The target is human mitochondrial genome maintenance exonuclease 1 (MGME1).

Target sequence: VPQNWFPIFNPERSDKPNASDPSVPLKIPLQRNVIPSVTRVLQQTMTKQQVFLLERWKQRMILELGEDGFKEYTSNVFLQGKRFHEALESILSPQETLKERDENLLKSGYIESVQHILKDVSGVRALESAVQHETLNYIGLLDCVAEYQGKLCVIDWKTSEKPKPFIQSTFDNPLQVVAYMGAMNHDTNYSFQVQCGLIVVAYKDGSPAHPHFMDAELCSQYWTKWLLRLEEYTEKKKNQ

Starting minibinder: SERIKRLEELAKEILRLVEELEKITDDPYVLYLLDMAELLAEFALDAAKEGDLEEAEELLKWAIEYLEEAVEIVKKLGVSPEIIERLERVLEEAKRTLEELRK

Predicted structure:
């Protein structure tokens, strides 16, 4: 039970975007600052066992690929993830998807994997947009806010090919979503709030992605777990 | 014990180096290396406080290895030679301190 509980939803905010909302999705720039990001909090509150498992996985990969092969593999995974998110932003952006589309960017198995999900996504309100929780003092960069099957969601896109050296991302995906949601709902750059989440796990081979929908009740349950991780992070840094 | 205090001092020096490196790059792979080094140094502090000095030393060795890779990549990113020289000096001092502790 967190000592400093704070609500995930803001009762003073509408869950319906304003009629005067811009036709272009919001993209608030991420600012460097001294407060931690969601991903840093989650990474830095990994248990010793999780860190040990990551190191063991790393050593197995090095045994198979060699040290240089592992560095190249890891760099390619980061590049593929980056390209996946760039492609999704391009696909979901109304203003630039047809003019400056790199066909190789769109030929990813990950993009094929999410096609059936994208058919149910509409009303995009934010893409690759910064959020800040000024009271709890954390920041994030959310992937997407849009309607999924009629429900306005914070949507987080995940690739499901190693590295599972980010084991925290398979355990922590719901925490990441609710942390972004809570920050957005209390961020003055946004005039509306979101009460649902969606995690979409895409596959390199193009197999149909798996959606995981999170209603408001489930989001509230994971929000409590996120607050505990943030508390742990904060306490850890006081002792430095 | 003096050994525990020296291990704790080394871990804190590693954490300061991590913080410094985080300010000079946005490279995602370097940031991953720094996160791992930070975690390992923090676990080493815990191990040292519990008296498990062999575990603390091993964790610090791994943290330094992550930092070595991070500094090498930062050199290729075109960071100021003065900053690189300072970073390398701090890293070499950390490595020397760890070697002395293992004796």
């Amino acid at each position: 039970v967190p000592q400093n509980w704070f609500p995930i939803f803001n009762p003073e905010r509408s869950d319906k975007p304003n009629a005067s909302d811009p036709s272009v999705p919001l993209k608030i720039p991420l600012q460097r600052n001294v407060i931690p990001s969601v991903t840093r909090v989650l990474q830095q509150t990994m248990t010793k066992q999780q860190v040990f498992l990551l190191e063991r996985w790393k050593q197995r990969m090095i045994l198979e690929l060699g040290e240089d092969g592992f560095k190249e593999y890891t760099s390619n995974v980061f590049l593929q993830g980056k390209r996946f998110h760039e492609a999704l932003e391009s696909i979901l952006s109304p203003q630039e998807t047809l003019k400056e589309r790199d066909e190789n960017l769109l030929k990813s198995g990950y993009i094929e994997s999410v096609q059936h999900i994208l058919k149910d996504v509409s009303g995009v309100r934010a893409l690759e947009s910064a959020v800040q929780h000024e009271t709890l003092n954390y920041i994030g960069l959310l992937d997407c806010v849009a309607e999924y099957q009629g429900k306005l969601c914070v949507i987080d896109w995940k690739t499901s090919e190693k590295p599972k050296p980010f084991i925290q991302s398979t355990f922590d995906n719901p925490l990441q979503v609710v942390a972004y949601m809570g920050a957005m709902n209390h961020d003055t750059n946004y005039s509306f709030q979101v009460q649902c989440g969606l995690i979409v796990v895409a596959y390199k081979d193009g197999s149909p992605a798996h959606p995981h929908f999170m209603d408001a009740e489930l989001c509230s349950q994971y929000w409590t777990k996120w607050l505990l991780r943030l508390e742990e992070y904060t306490e850890k840094k006081k002792n430095q | 014990s003096e050994r525990i205090k020296r291990l704790e001092e080394l871990a804190k020096e590693i954490l300061r180096l991590v913080e410094e490196l985080e300010k000079i790059t946005d490279d995602p792979y370097v940031l991953y290396l720094l996160d791992m080094a930070e975690l390992l140094a923090e676990f080493a502090l815990d191990a040292a406080k519990e008296g498990d000095l062999e575990e603390a030393e091993e964790l610090l060795k791994w943290a330094i290895e992550y930092l070595e890779e991070a500094v090498e990549i930062v050199k290729k990113l075109g960071v100021s030679p003065e900053i690189i020289e300072r970073l390398e000096r701090v890293l070499e001092e950390a490595k020397r301190t760890l070697e002395e502790l293992r004796k």

All structures and binding outcomes here are computed predictions, not measurements.

## Round 1

The starting binder, which has no reliable pose to read contacts from, gets Glu22 to Arg, Tyr32 to Phe and Glu50 to Arg. These mutations leave predicted affinity far higher, and the variant becomes the parent.

Phe32 lies against target Phe78 and Phe166, a plausible aromatic match. Arg22 and Arg50 sit near target Arg40 and Lys48, respectively, where like charges hardly explain a gain. No single mutation can take the credit.

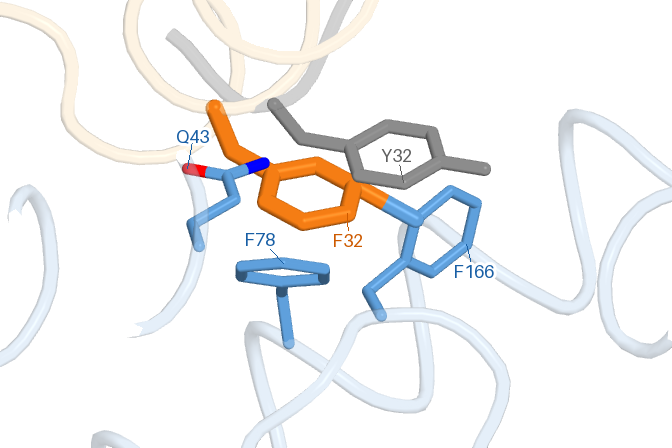
Tyr32 to Phe, with the old side chain gray, the new one orange, and target Gln43, Phe78 and Phe166 blue. Only one of the repeated predictions is pictured each time, with dashes for its possible hydrogen bonds; the text goes by what most predictions agree on, which may be fewer bonds.

## Round 2

Phe32, on helix 2 against target Phe78 and Phe166, returns to Tyr. Leu59, on helix 3 against target Phe52, goes to Ile. If you make both mutations, predicted binding goes up slightly, so both stay.

Tyr32 keeps only target Phe78, and Ile59 still meets Phe52. The contacts don't explain the gain, but Phe32 appears dispensable.

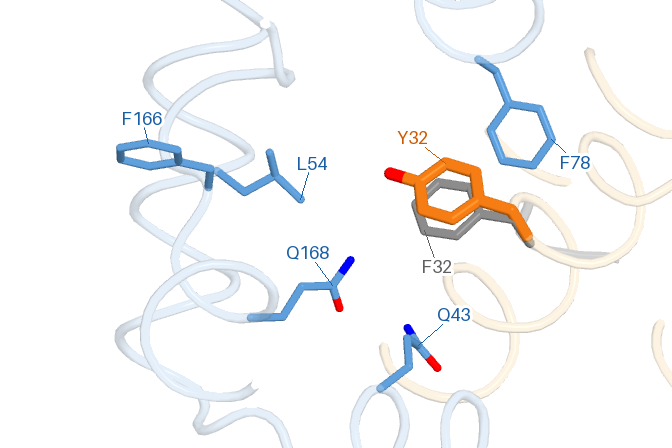
Phe32 to Tyr near target Gln43, Phe78 and Phe166.

## Round 3

Helix 2 gets Pro28 to Met, Tyr29 to Asn and Leu39 to His. Pro28 grazes target Phe78, Tyr29 hydrogen-bonds to target Thr74 and touches Ser75 and Phe78, and Leu39 rests on target Gln44 and Met46. The variant is expected to fall short of the parent and is dropped.

The pose shifts. His39 hydrogen-bonds to the target's Gln43 backbone, but Met28 makes no lasting contact, Asn29 only brushes target Phe78, and binder Glu38 loses its salt bridges to target Arg40 and Lys237. Losing the ring and those bridges probably outweighs the new bond.

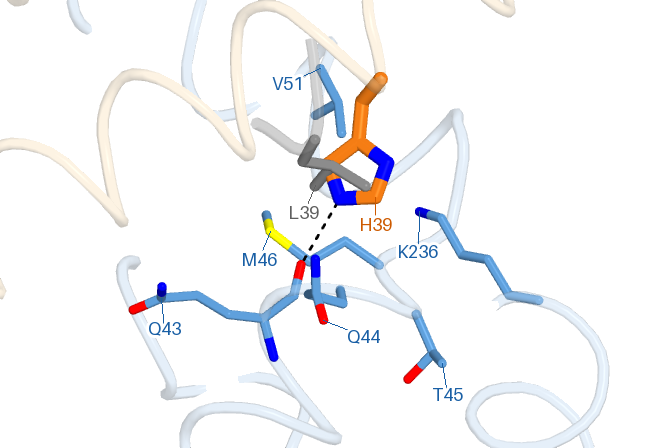
Leu39 to His near target Gln43, Gln44, Met46 and Val51.

## Round 4

Ile59, against target Phe52, goes to Leu, and Glu69, against target Lys71, goes to Tyr. The pair has essentially no effect on modelled binding, so the parent stays.

Both replacements keep the same partners. Binder Glu65 gains a salt bridge to target Lys58 but also approaches target Glu55, so attraction and repulsion may cancel.

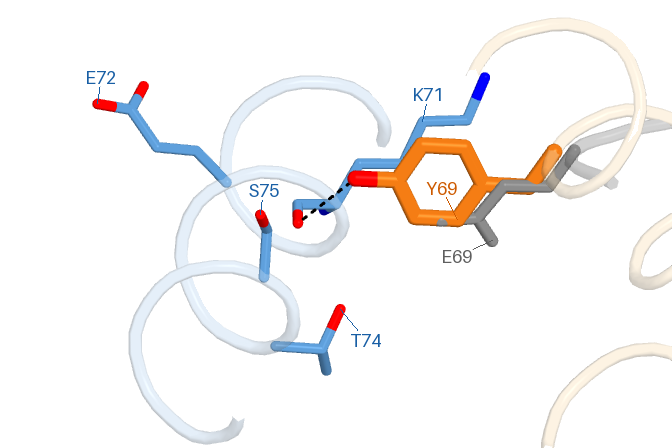
Glu69 to Tyr near target Lys71 and Thr74.

## Round 5

Ile59 to Leu, beside target Phe52, now comes with Lys61 to Glu, at a helix 3 position without a regular target partner. Computationally, this binder compares very unfavorably with the parent and is discarded.

It no longer docks reliably. Leu59 is tolerated in other variants, so suspicion falls on the charge reversal, which might destabilize an already acidic helix.

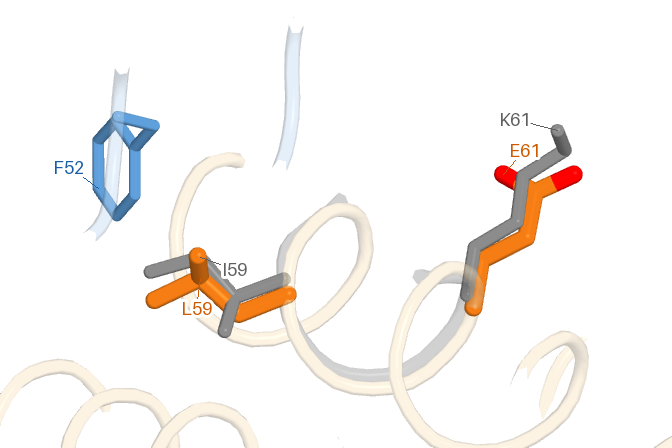
Ile59 to Leu and Lys61 to Glu with target Phe52, the old binder overlaid on the new pose.

## Round 6

Ala47, on helix 2 with no lasting target contact, goes to Glu, alongside Ile59 to Leu at target Phe52. Predicted affinity seems slightly lower, and neither is kept.

Glu47 forms a salt bridge with target Lys48, but Leu59 only skims Phe52 and binder Tyr66 stops leaning on target Glu55. The bridge may not repay the looser packing.

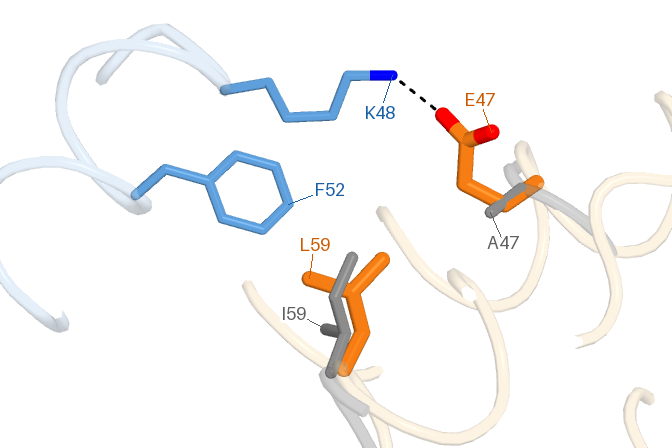
Ile59 to Leu and Ala47 to Glu near target Lys48 and Phe52.

## Round 7

Ile59, on target Phe52, again goes to Leu, and Ile73, which has no consistent target partner, goes to Glu. If you make these mutations, modelled binding dips slightly, so the parent stands.

Leu59 retains target Phe52, Glu73 stays unengaged, and binder Glu42 picks up target Gln240. None of that explains the dip.

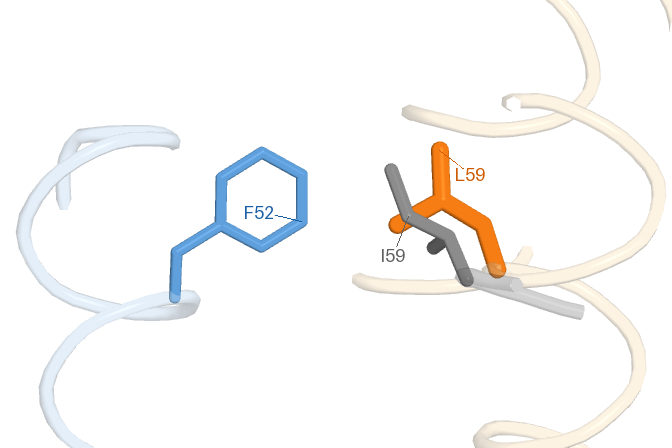
Ile59 to Leu beside target Phe52.

## Round 8

This round combines Tyr29 to Trp, Glu58 to Gln, Ile59 to Leu, Glu69 to Trp and Ile73 to Glu. Tyr29 touches target Thr74, Ser75 and Phe78, Ile59 meets target Phe52, and Glu69 meets target Lys71; the other two lack stable contacts. The variant is expected to surpass the parent, and all five mutations carry forward.

Trp69 spans target Phe70 and Lys71, Trp29 keeps only target Phe78, and Leu59 stays on Phe52. Gln58 and Glu73 remain unengaged, while binder Tyr32 and Met36 gain target Gln43. The broad ring at 69 may help by burying more surface, though no variant isolates it.

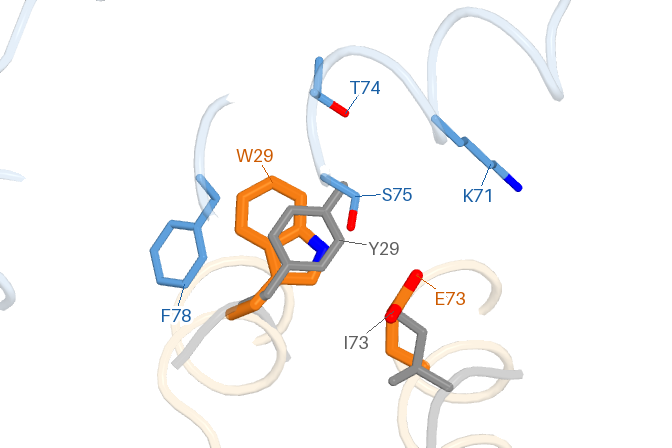
Tyr29 to Trp and Ile73 to Glu with target Lys71, Thr74, Ser75 and Phe78.

## Round 9

Trp29, on target Phe78, returns to Tyr, and Tyr32, on target Gln43, goes to Gln. This slightly improves predicted binding, giving a new parent.

Tyr29 nestles among target Thr74, Ser75, Phe78 and Phe166 and hydrogen-bonds to the Ser75 backbone. Binder Gln32 and Leu33 also reach Phe166. The smaller side chains may let helix 2 settle against that ring.

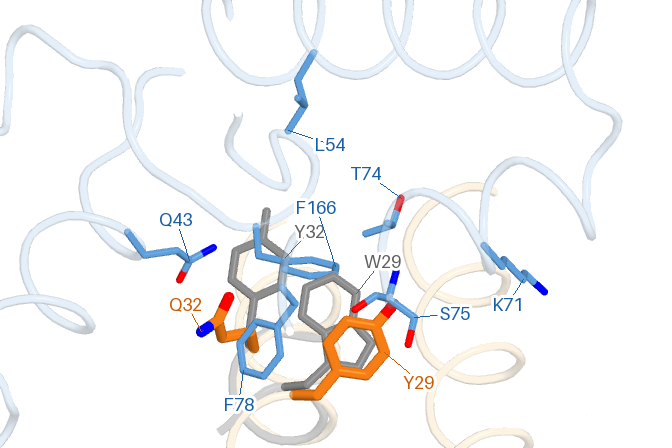
Trp29 to Tyr and Tyr32 to Gln near target Gln43, Ser75, Phe78 and Phe166.

## Round 10

Gln32, on target Phe166, goes to Tyr, and Phe43, against target Thr47, Lys48 and Val51, goes to Trp. Computationally, the variant binds less well than the parent and is dropped.

Trp43 gains no partners. Tyr32 meets target Gln43 and Phe78, while binder Tyr29 and Leu33 lose target Phe166 and binder Leu39 loses target Met46. The added bulk may unseat helix 2.

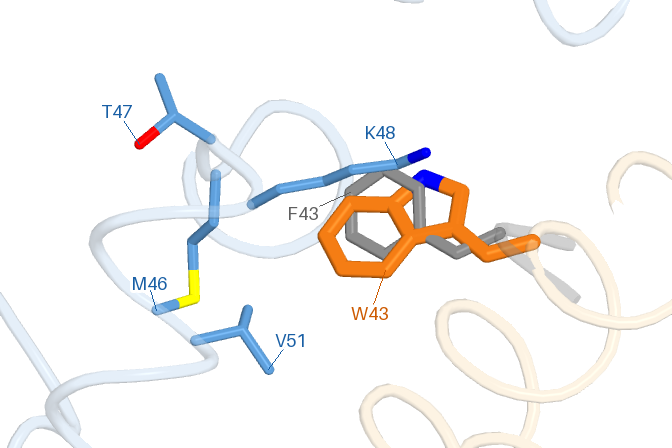
Phe43 to Trp near target Met46, Thr47, Lys48 and Val51.

## Round 11

The mutations are Glu38 to His, Glu42 to Ser and Trp62 to Lys. On helix 2, Glu38 forms salt bridges with target Arg40 and Lys237, and Glu42 with target Lys236 and Lys237. On helix 3, Trp62 covers target Phe52 and Glu55. Predicted affinity ends up far lower, so the parent stays.

His38 and Ser42 hydrogen-bond to target Arg40 and Gln240, respectively, but the bridges vanish, and Lys62 loses target Phe52. Neutral groups probably suit this basic patch poorly, although the lost aromatic packing may also matter.

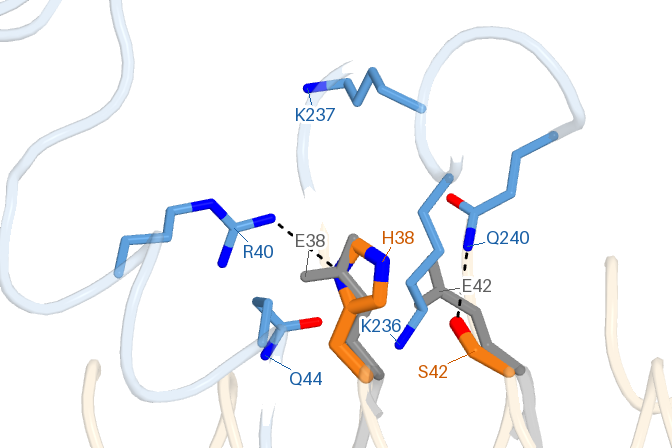
Glu38 to His and Glu42 to Ser near target Arg40, Lys236, Lys237 and Gln240.

## Round 12

Gln32, on target Phe166, goes to Tyr, and Met36, which lightly brushes target Gln43, Leu54, Pro165 and Phe166, goes to Leu. If you make both, modelled binding stays about level, and neither is kept.

Leu36 sits against target Gln43 and Leu54, and Tyr32 engages target Gln43, Phe78 and Ile167. Losing target Phe166 may offset these gains.

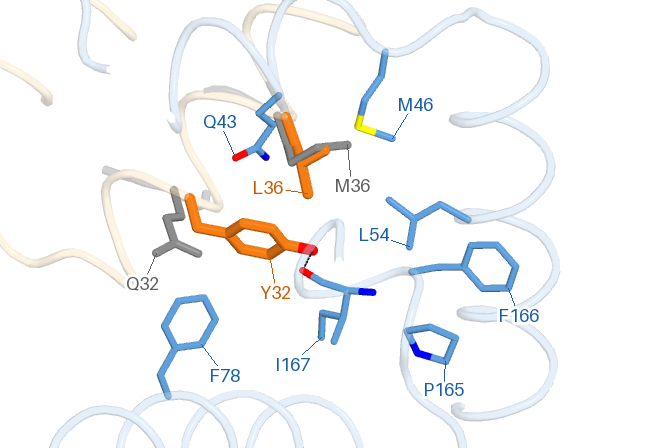
Gln32 to Tyr and Met36 to Leu near target Gln43, Leu54, Phe78 and Ile167.

## Round 13

Gln32 to Tyr, at target Phe166, is paired with Glu68 to Arg, at a helix 3 site lacking a persistent contact. The variant is expected to roughly equal the parent, which stays.

Arg68 finds no partner either. Tyr32 takes target Phe78, and binder Tyr29 trades Phe166 for a hydrogen bond to the target's Lys71 backbone, perhaps a near-even exchange.

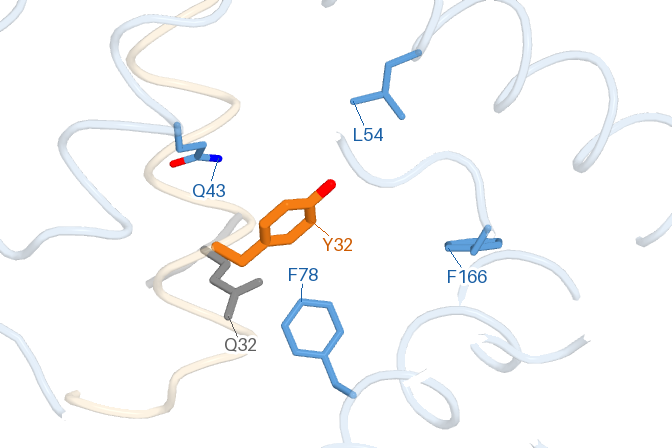
Gln32 to Tyr near target Gln43, Leu54, Phe78 and Phe166.

## Round 14

Gln32, on target Phe166, goes to Tyr, and the unengaged Gln58 returns to Glu. Together they slightly weaken predicted binding and are dropped.

Tyr32 again meets target Phe78 while binder Tyr29 and Leu33 lose Phe166. That also happens in rounds 12 and 13 without a penalty, so the added charge may contribute, though Glu58 has no stable target contact.

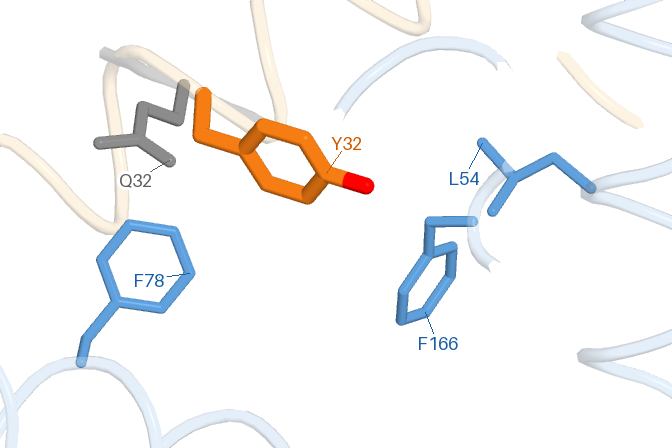
Gln32 to Tyr near target Leu54, Phe78 and Phe166.

## What the predictions favor

The best design comes from round 9 and is predicted to bind far better than the start. It carries Glu22 to Arg, Tyr32 to Gln, Glu50 to Arg, Glu58 to Gln, Glu69 to Trp and Ile73 to Glu.

Its sequence: SERIKRLEELAKEILRLVEELRKITDDPYVLQLLDMAELLAEFALDAAKRGDLEEAEQLLKWAIEYLEWAVEEVKKLGVSPEIIERLERVLEEAKRTLEELRK

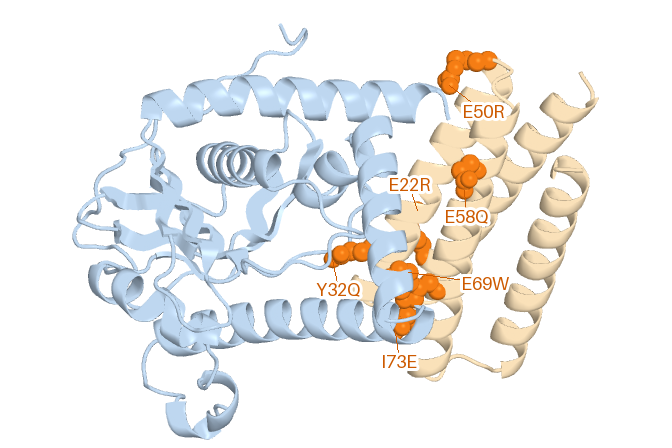
The final complex, with the target pale blue, the binder pale orange and side chains that differ from the start as orange spheres.

The predictions favor acids at binder positions 35, 38 and 42, facing target Arg40, Lys236 and Lys237. Binder Glu55 and Glu72 add salt bridges to target Lys48 and Lys71.

They also favor covering the target's nonpolar patches: binder Tyr29, Gln32 and Leu33 around target Phe166, Leu39 on target Met46, Phe43 on target Val51, Trp62 on target Phe52, and Trp69 across target Phe70, Pro165 and Phe166. Position 32 tolerates Tyr, and 59 takes Leu or Ile.

Because mutations come in groups, the warnings are inferences: avoid stripping the acids at 38 and 42, swapping the rings at 29 or 62 for polar chains, enlarging Phe43, or reversing the charge of Lys61.